How does a small protein grip a surface made mostly of loops, where lysines, glutamines and acidic side chains surround a few nonpolar residues? Water already solvates the polar groups well, so a binder that covers them has to offer replacement partners. That was the problem posed to a 112-residue nanobody by ribosomal RNA small subunit methyltransferase E from Flammeovirgaceae.

Target sequence: MNLILFDQEELSENKIPIHDYRSKHIIKVLRAQIGDKVDIGIINKEKGKATIKSIDKEFIHISTSFFKEQIQIHPIAIILGYIRPVNVQRVVKDLATLGVSEIKFVGTEKGEKSYAQSKMYSLENLEKYLIEGAEQAFSSLLTKVSFFKNLEECLKTIDNHSNKVALDNYEATEKLSEGKFPQQKTILAIGSERGWSDMERKLFRTNKFILSSLGNRVLRSETACVSAVSVTLSKMRLI

Starting nanobody: EVQLVESGGGLVQAGGSLRLSCVASGIDLDNVGLAWYRQPPGNERDWVATILGDKIEYADSVKGRFTVSRDNAKNTLYLQMNSLEPEDTATYYCWDLLSDIWGQGTLVTVSS

A model of the two together, with the target as the first chain:
């Protein structure tokens, strides 16, 4: 992990508390010395370098220099059925690393209702993995996360000037890799492990989503997310 | 809150030029994907150009005539429109692809 992200306020005094996990990372993992430069970023703002000026028992003292350059986050939003809580941390980190702009979690009719109540879905917990994913990708821009009771509520929040695709193995009319992506943004829907209901497929069609497949093999949620996003980004010529 | 305000529209003679502005607030232009769209009278919105990071793309219909630029100090995106044709008559919008916020639009009328 090369990039270290901060809130803007955390760097306002050019020092990092010595017991902060980022100070421990700088000292113990990066083994940085006085005069060394470390890659830093301000969340949802610019990236830059921190030069280590001194280390005392309370702080690492730094100077900072920020760049106007930016790492692009992709204009792809994911509608994701709540998945098993044990998997959500990895999926969120992977999607953030791929640079999706937003994850919209939705309750699904076939999904386990208790998943949404898990502490694994707390914003505090997910934010950690959003930050880790952005740091891995060398990006200061975070994926946004939002939560919806059901698909219908989520669909009220999407714009009509997007490519709209839902993964479905039962009633897909085309393969994802064969789809056309003429719009500058994509909304990609991926169901929970048990997929979408008939009513949810009707909602997708009513909202002009194309139902697409990602092949004939049954994919785990994390594999489906990574694969579908990667194919979609390639089709949009973003990778 | 993110806000986008377009300006610079007006009446222009065919062959003329016009520069549109999109002033952003609540976001930093360095960190966003923005697009210009236009809506001809009685028609749907059509894509014009996109700036996403360092990459700028143009619709075929405007390529070579329109240029996107930005001024990060003023938090402003520009659309320079040259060699205007009557078919360019439309309300022009800027759109933040990542937050789904649209501006209110600025009307461009190209007379022949």
């Amino acid at each position: 992990m090369n990039l270290i992200l901060f809130d803007q306020e955390e760097l306002s005094e050019n020092k990092i508390p010595i017991h902060d996990y980022r100070s421990k990372h700088i000292i113990k993992v990066l083994r940085a010395q006085i005069g060394d430069k470390v890659d830093i970023g301000i969340i949802n703002k610019e990236k830059g370098k921190a030069t280590i000026k001194s280390i005392d028992k309370e702080f690492i003292h730094i100077s900072t220099s920020f760049f106007k350059e930016q790492i692009q986050i992709h204009p792809i939003a994911i509608i994701l059925g709540y998945i098993r809580p044990v998997n959500v941390q990895r999926v969120v980190k992977d999607l953030a690393t791929l640079g999706v702009s937003e994850i919209k979690f939705v309750g699904t009719e076939k999904g386990e209702k208790s998943y949404a109540q898990s502490k694994m879905y707390s914003l505090e917990n997910l934010e950690k993995y959003l930050i880790e994913g952005a740091e891995q990708a060398f990006s200061s821009l975070l994926t946004k996360v939002s939560f919806f009771k059901n698909l219908e509520e989520c669909l009220k929040t999407i714009d009509n000037h997007s490519n709209k695709v839902a993964l479905d193995n039962y009633e897909a009319t085309e393969k994802l890799s064969e789809g056309k992506f003429p719009q500058q943004k994509t909304i990609l829907a991926i169901g929970s492990e048990r997929g979408w209901s008939d009513m949810e497929r009707k909602l997708f069609r009513t909202n002009k989503f194309i139902l697409s497949s990602l092949g004939n093999r049954v994919l785990r949620s994390e594999t489906a997310c990574v694969s579908a996003v990667s194919v979609t980004l390639s089709k949009m010529r973003l990778i | 809150e993110v806000q986008l305000v377009e300006s610079g529209g007006g009446l222009v003679q065919a062959g003329g030029s016009l520069r549109l502005s999109c002033v952003a607030s609540g976001i930093d232009l360095d960190n966003v994907g923005l697009a210009w769209y236009r809506q001809p009278p009685g028609n749907e919105r059509d894509w014009v150009a996109t700036i996403l990071g360092d990459k700028i793309e143009y619709a075929d219909s405007v390529k070579g005539r329109f240029t996107v630029s930005r001024d990060n100090a003023k938090n402003t995106l520009y659309l320079q429109m040259n060699s205007l044709e009557p078919e360019d008559t439309a309300t022009y919008y800027c759109w933040d692809l990542l937050s789904d916020i649209w501006g209110q639009g600025t009307l461009v009328t190209v007379s022949s």

All structures and mutation effects here were computed, and none was measured experimentally. Numbering runs sequentially along each chain, without an antibody scheme. Each variant was built on the best design so far, the incumbent, and compared with it.

## Variant 1: N31A

The binder's Asn31, in CDR1, hydrogen-bonded to the backbone of target Asn44 and Lys45 and rested against Leu141. Introducing N31A gave looser predicted binding, and the starting design stayed. Ala31 could not be placed reliably, but a methyl group was probably too short to reach those partners.

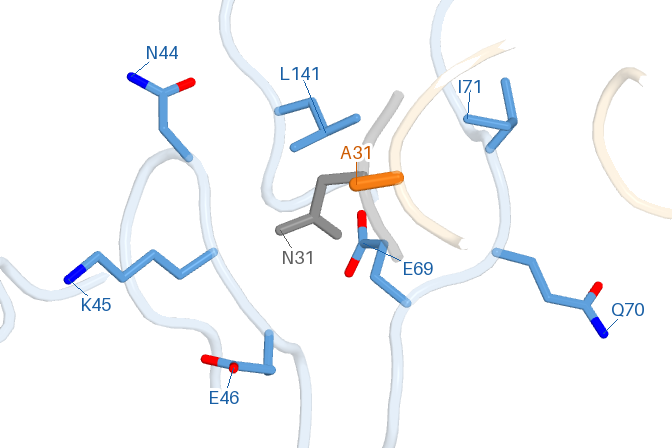
N31A near target Asn44, Lys45 and Leu141, with the old side chain gray, the new one orange and target residues blue. In every panel, a dashed line is a polar contact in that particular model; the discussion ignores those that don't recur across predictions.

## Variant 2: N31M/L98I

N31M/L98I changed the same asparagine along with CDR3's Leu98, which lay against target Ile73 and Pro75. The pair seemed favorable to modelled binding and became the incumbent.

Met31 lay along target Lys45, Glu46 and Leu141, while Ile98 kept the leucine's partners and added Ser101. Elsewhere, binder Lys55 gained a hydrogen bond to the backbone of target Arg237, and binder Glu57 a salt bridge to its side chain. Better nonpolar fit may have outweighed the lost hydrogen bonds, though neither mutation can be credited alone.

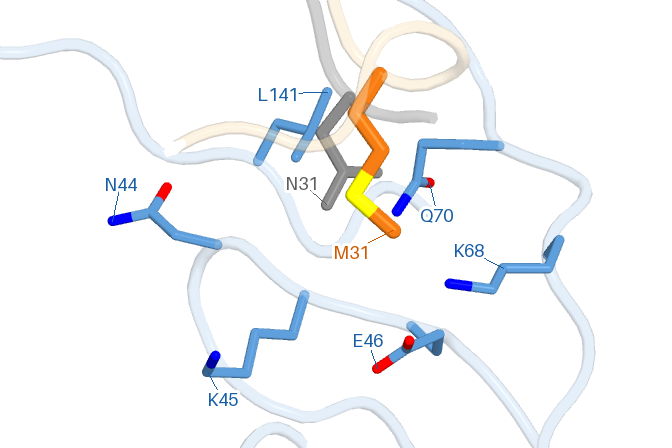
N31M beside target Lys45, Glu46 and Leu141.

## Variant 3: T50P

T50P replaced a CDR2 threonine that sat against target Gln184 and hydrogen-bonded to it. This variant's computed binding was far weaker than the incumbent's, and no dependable pose emerged. Proline lacks both a hydroxyl and a backbone NH, so it may have cost the hydrogen bond and distorted the strand.

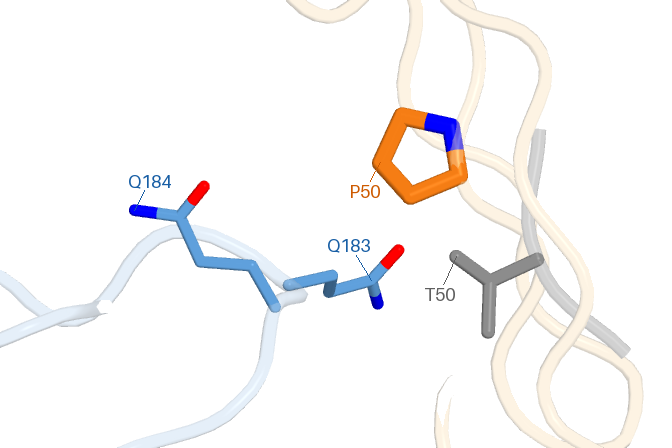
T50P beside target Gln183 and Gln184.

## Variant 4: D28G

CDR1's Asp28 formed a salt bridge with target Lys68 but also sat near the negative Glu46. Edited by D28G, the binder was predicted to hold the target less strongly.

Gly28 made no lasting contact. Binder Tyr37 and Thr50 lost hydrogen bonds to target Gln183 and Gln184, respectively, and binder Leu52 left target Gln72. Relieving the repulsion apparently did not repay losing the salt bridge and perhaps loosening the loop.

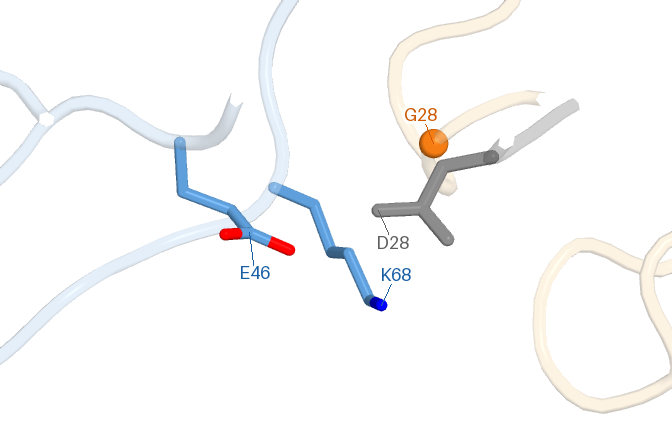
D28G with target Glu46 and Lys68.

## Variant 5: D30Q

D30Q altered a CDR1 aspartate that only grazed target Lys68. In the predictions, this mutant looked like an improvement, and it was carried forward. Gln30 hydrogen-bonded to target Gln72 through its own backbone, so the benefit may have come from a shift in how the loop sat.

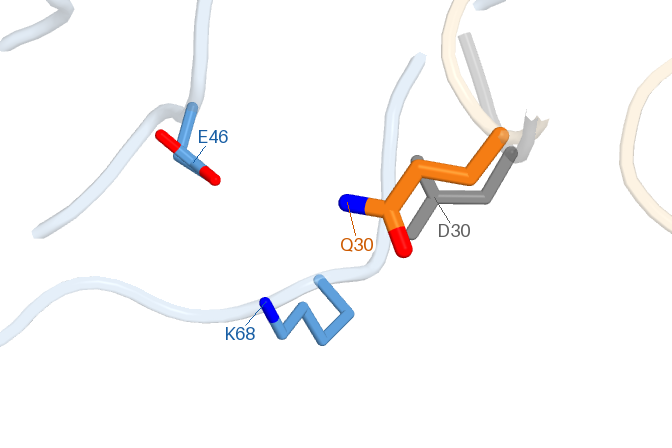
D30Q with target Glu46 and Lys68.

## Variant 6: V32I/D100L

CDR1's Val32 brushed target Gln72, while CDR3's Asp100 formed a salt bridge with target Lys185, close to the like-charged Asp159. Introducing V32I/D100L gave far looser predicted binding.

Neither new residue could be positioned with confidence. Leaving the lysine without its acidic partner was a plausible cause, but the bulkier Ile32 may have contributed.

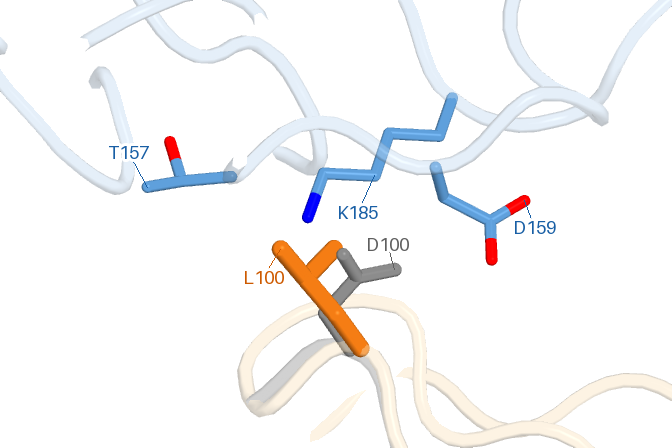
D100L, laid onto the earlier design's pose, with target Thr157, Asp159 and Lys185.

## Variant 7: G53S

G53S added a side chain to a CDR2 glycine in marginal contact with target Gln72. Placed in the incumbent, it seemed highly unfavorable to modelled binding.

Ser53 only skimmed target Gln70 and Gln72, which explained little. However, binder Tyr37 and Thr50 rearranged their hydrogen bonds around target Gln183 and Gln184, and binder Met31 lost touch with target Gln70. The turn may have needed a backbone shape that glycine adopts most easily.

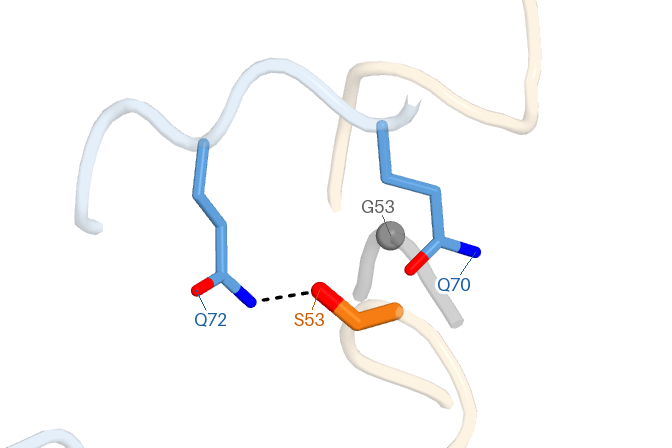
G53S near target Gln70 and Gln72.

## Variant 8: M31P

In the incumbent, Met31 nestled against target Lys45, Gln70 and Leu141. The M31P variant's computed binding was much weaker. Pro31 kept no stable contact, and the hydrogen bonds around target Gln183 and Gln184 shifted again. Like alanine, proline probably lacked the reach, and it may also have bent CDR1.

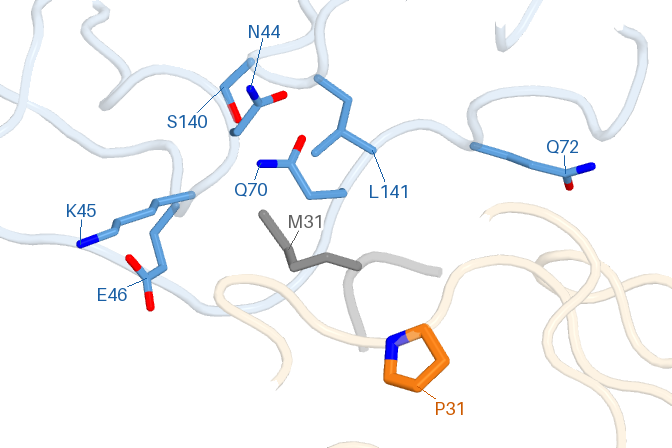
M31P with target Lys45, Gln70 and Leu141.

## Variant 9: T50D

T50D put a carboxylate in place of the binder threonine that hydrogen-bonded to target Gln184. So edited, the nanobody was expected to bind far less strongly. Its pose was uncertain, but partly burying a charge is costly, and ionized aspartate cannot donate a side-chain hydrogen bond as a hydroxyl can. Either could have mattered.

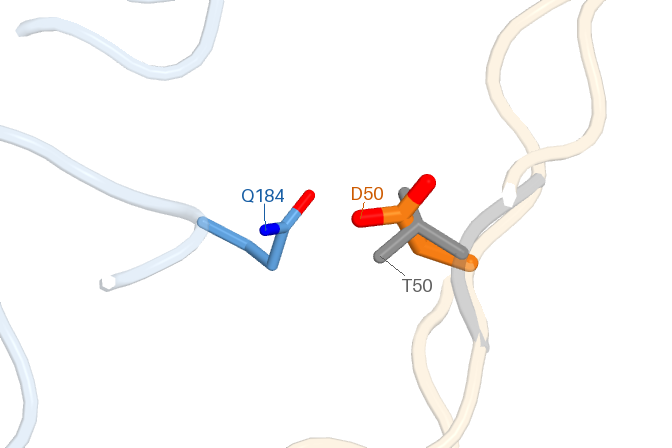
T50D, laid onto the earlier design's pose, beside target Gln184.

## Variant 10: S99N

CDR3's Ser99 had no consistent partner on the target. The S99N mutant looked like a step forward in predicted binding and became the incumbent. Asn99 hydrogen-bonded to target Lys144, suggesting that the longer amide spanned a gap that serine could not.

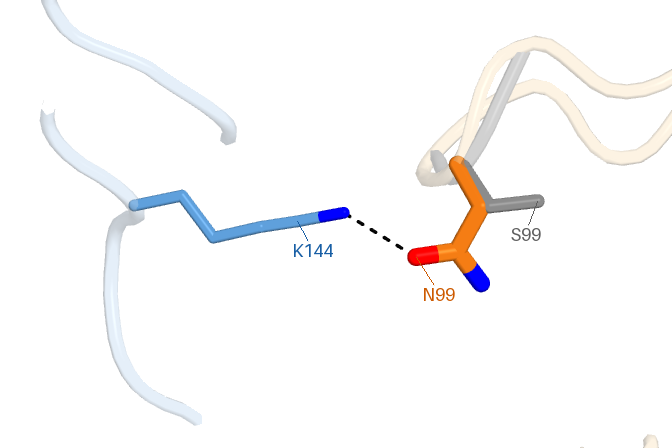
S99N beside target Lys144.

## Variant 11: Q30E/D100G

Binder Gln30 now touched target Lys68 and Gln72 only lightly, and binder Asp100 still paired with target Lys185. Introducing Q30E/D100G loosened the computed binding.

Glu30 leaned on Lys68 and made a backbone hydrogen bond to Gln72, whereas Gly100 scarcely reached Lys185. The missing salt bridge was again a suspect, although Asp100 was never mutated alone, and restoring an acid at position 30 may have undone the earlier gain.

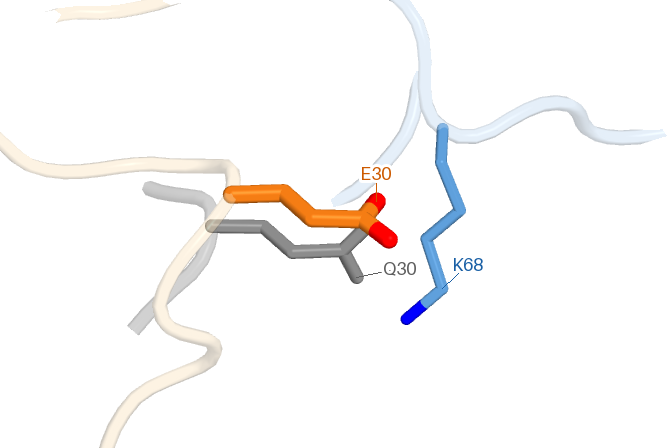
Q30E beside target Lys68.

## Variant 12: I98R

The binder's Ile98 fitted against target Ile73, Pro75 and Ser101. In the incumbent, I98R seemed strongly unfavorable to predicted binding.

Arg98 hydrogen-bonded to target Asn44 and the Leu142 backbone and touched Ile73 and Leu141, but left Pro75 and Ser101. Binder Thr50 also lost its hold on target Gln184. The new bonds apparently could not compensate for putting a long, charged side chain on a largely nonpolar patch.

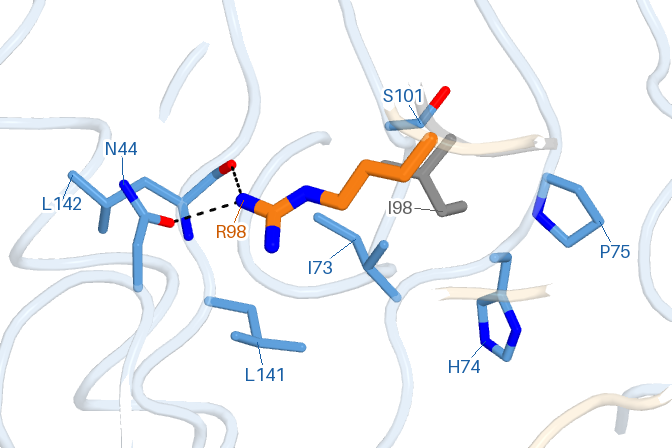
I98R among target Asn44, Ile73, Pro75, Ser101, Leu141 and Leu142.

## Variant 13: L52F

CDR2's Leu52 rested on target Gln72. With L52F, the binder was modelled as holding the target much less strongly. Phe52 instead contacted target Ile73, Pro75 and Leu238, while binder Lys55 came near the likewise positive target Arg237. The ring may have pushed CDR2 out of position despite finding nonpolar partners.

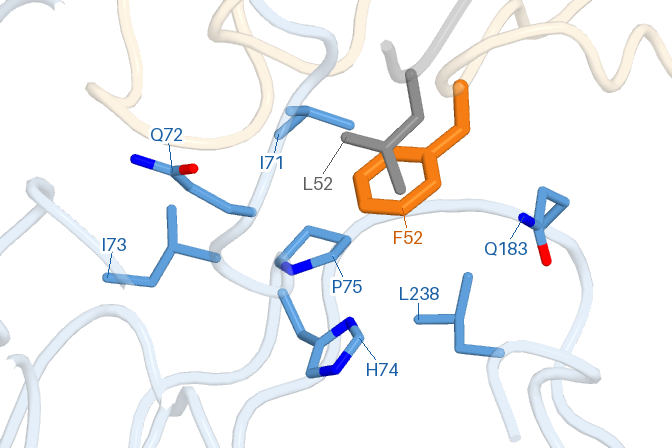
L52F with target Gln72, Ile73, Pro75 and Leu238.

## Variant 14: T50S/N99H

T50S/N99H changed the binder residues that hydrogen-bonded to target Gln184 and Lys144, respectively. Honestly, the prediction looked like a wash, and the incumbent stayed.

Ser50 preserved threonine's interactions with Gln184, consistent with a small hydroxyl being what mattered. His99 found no regular partner. Binder Ala35 and Leu52 picked up target Gln184 and Pro75, respectively, while binder Lys55 approached the positive target Arg237, so gains and losses may have cancelled.

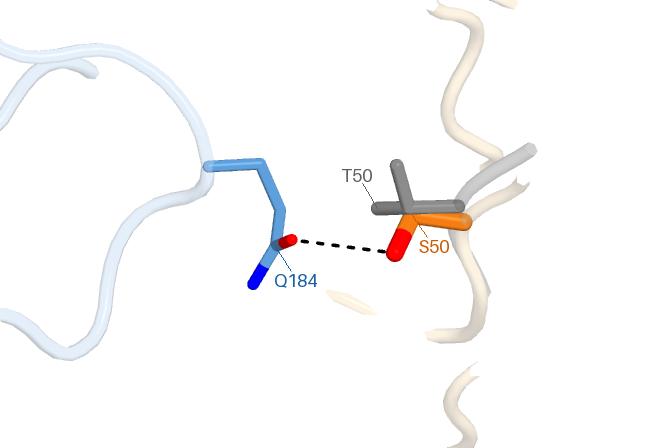
T50S beside target Gln184.

## Variant 15: G33S

CDR1's Gly33 made glancing contact with target Gln72. The G33S variant's computed binding was weaker than the incumbent's. Ser33 merely brushed target Ile73 and Pro75, and the contacts did not explain the loss.

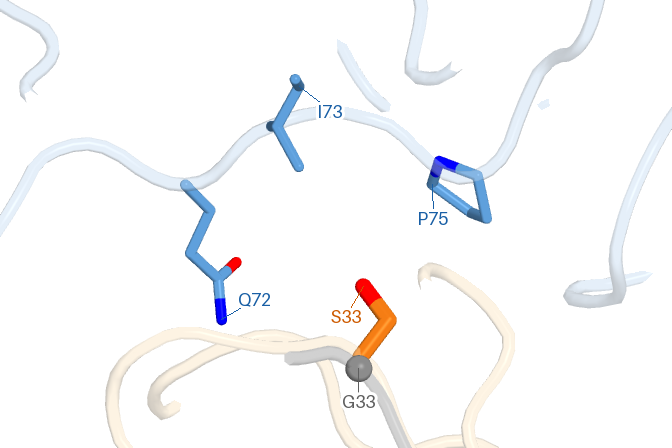
G33S near target Gln72, Ile73 and Pro75.

## What the predictions favored

The best design was variant 10, carrying D30Q/N31M/L98I/S99N. Its predicted binding was far better than the starting nanobody's, and its interface was modelled with confidence.

Final sequence: EVQLVESGGGLVQAGGSLRLSCVASGIDLQMVGLAWYRQPPGNERDWVATILGDKIEYADSVKGRFTVSRDNAKNTLYLQMNSLEPEDTATYYCWDLINDIWGQGTLVTVSS

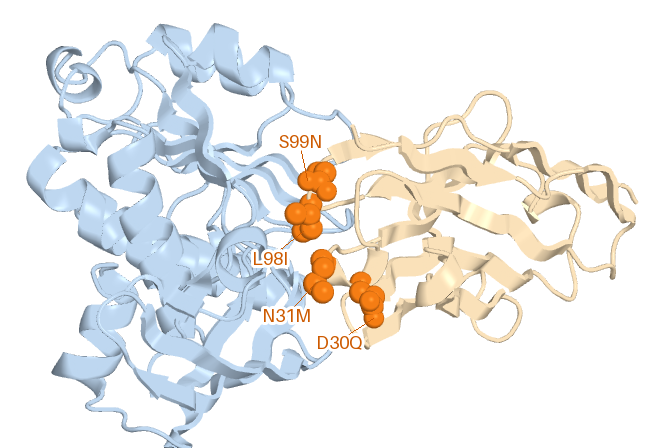
The final complex, with the target pale blue, the binder pale orange and side chains that differ from the start as orange spheres.

The predictions favored aliphatic side chains on the target's nonpolar spots: binder Met31 reaching target Leu141, binder Ile98 on target Ile73 and Pro75, and binder Leu97 also on that proline. Around these, they favored matched polar groups, with a small hydroxyl at binder position 50 for target Gln184, an amide at 99 for target Lys144, neutral glutamine at 30, and probably an acid at 100 for target Lys185. Aspartate also fared better than glycine at 28.

Several positions that were never mutated carried the rest of the modelled interface. Binder Trp95 and Trp102 covered target Asp159 and His161, with binder Arg45 also against the histidine. Binder Tyr37 and Trp47 met target Gln184, and binder Lys55 and Glu57 held target Arg237.

The predictions argued against alanine or proline at binder position 31, proline or aspartate at 50, phenylalanine at 52, arginine at 98, and serine in place of Gly33 or Gly53. Several losing variants also disturbed the hydrogen bonds around target Gln183 and Gln184 from elsewhere in the binder, so a new local contact was best judged alongside its effect on the whole interface.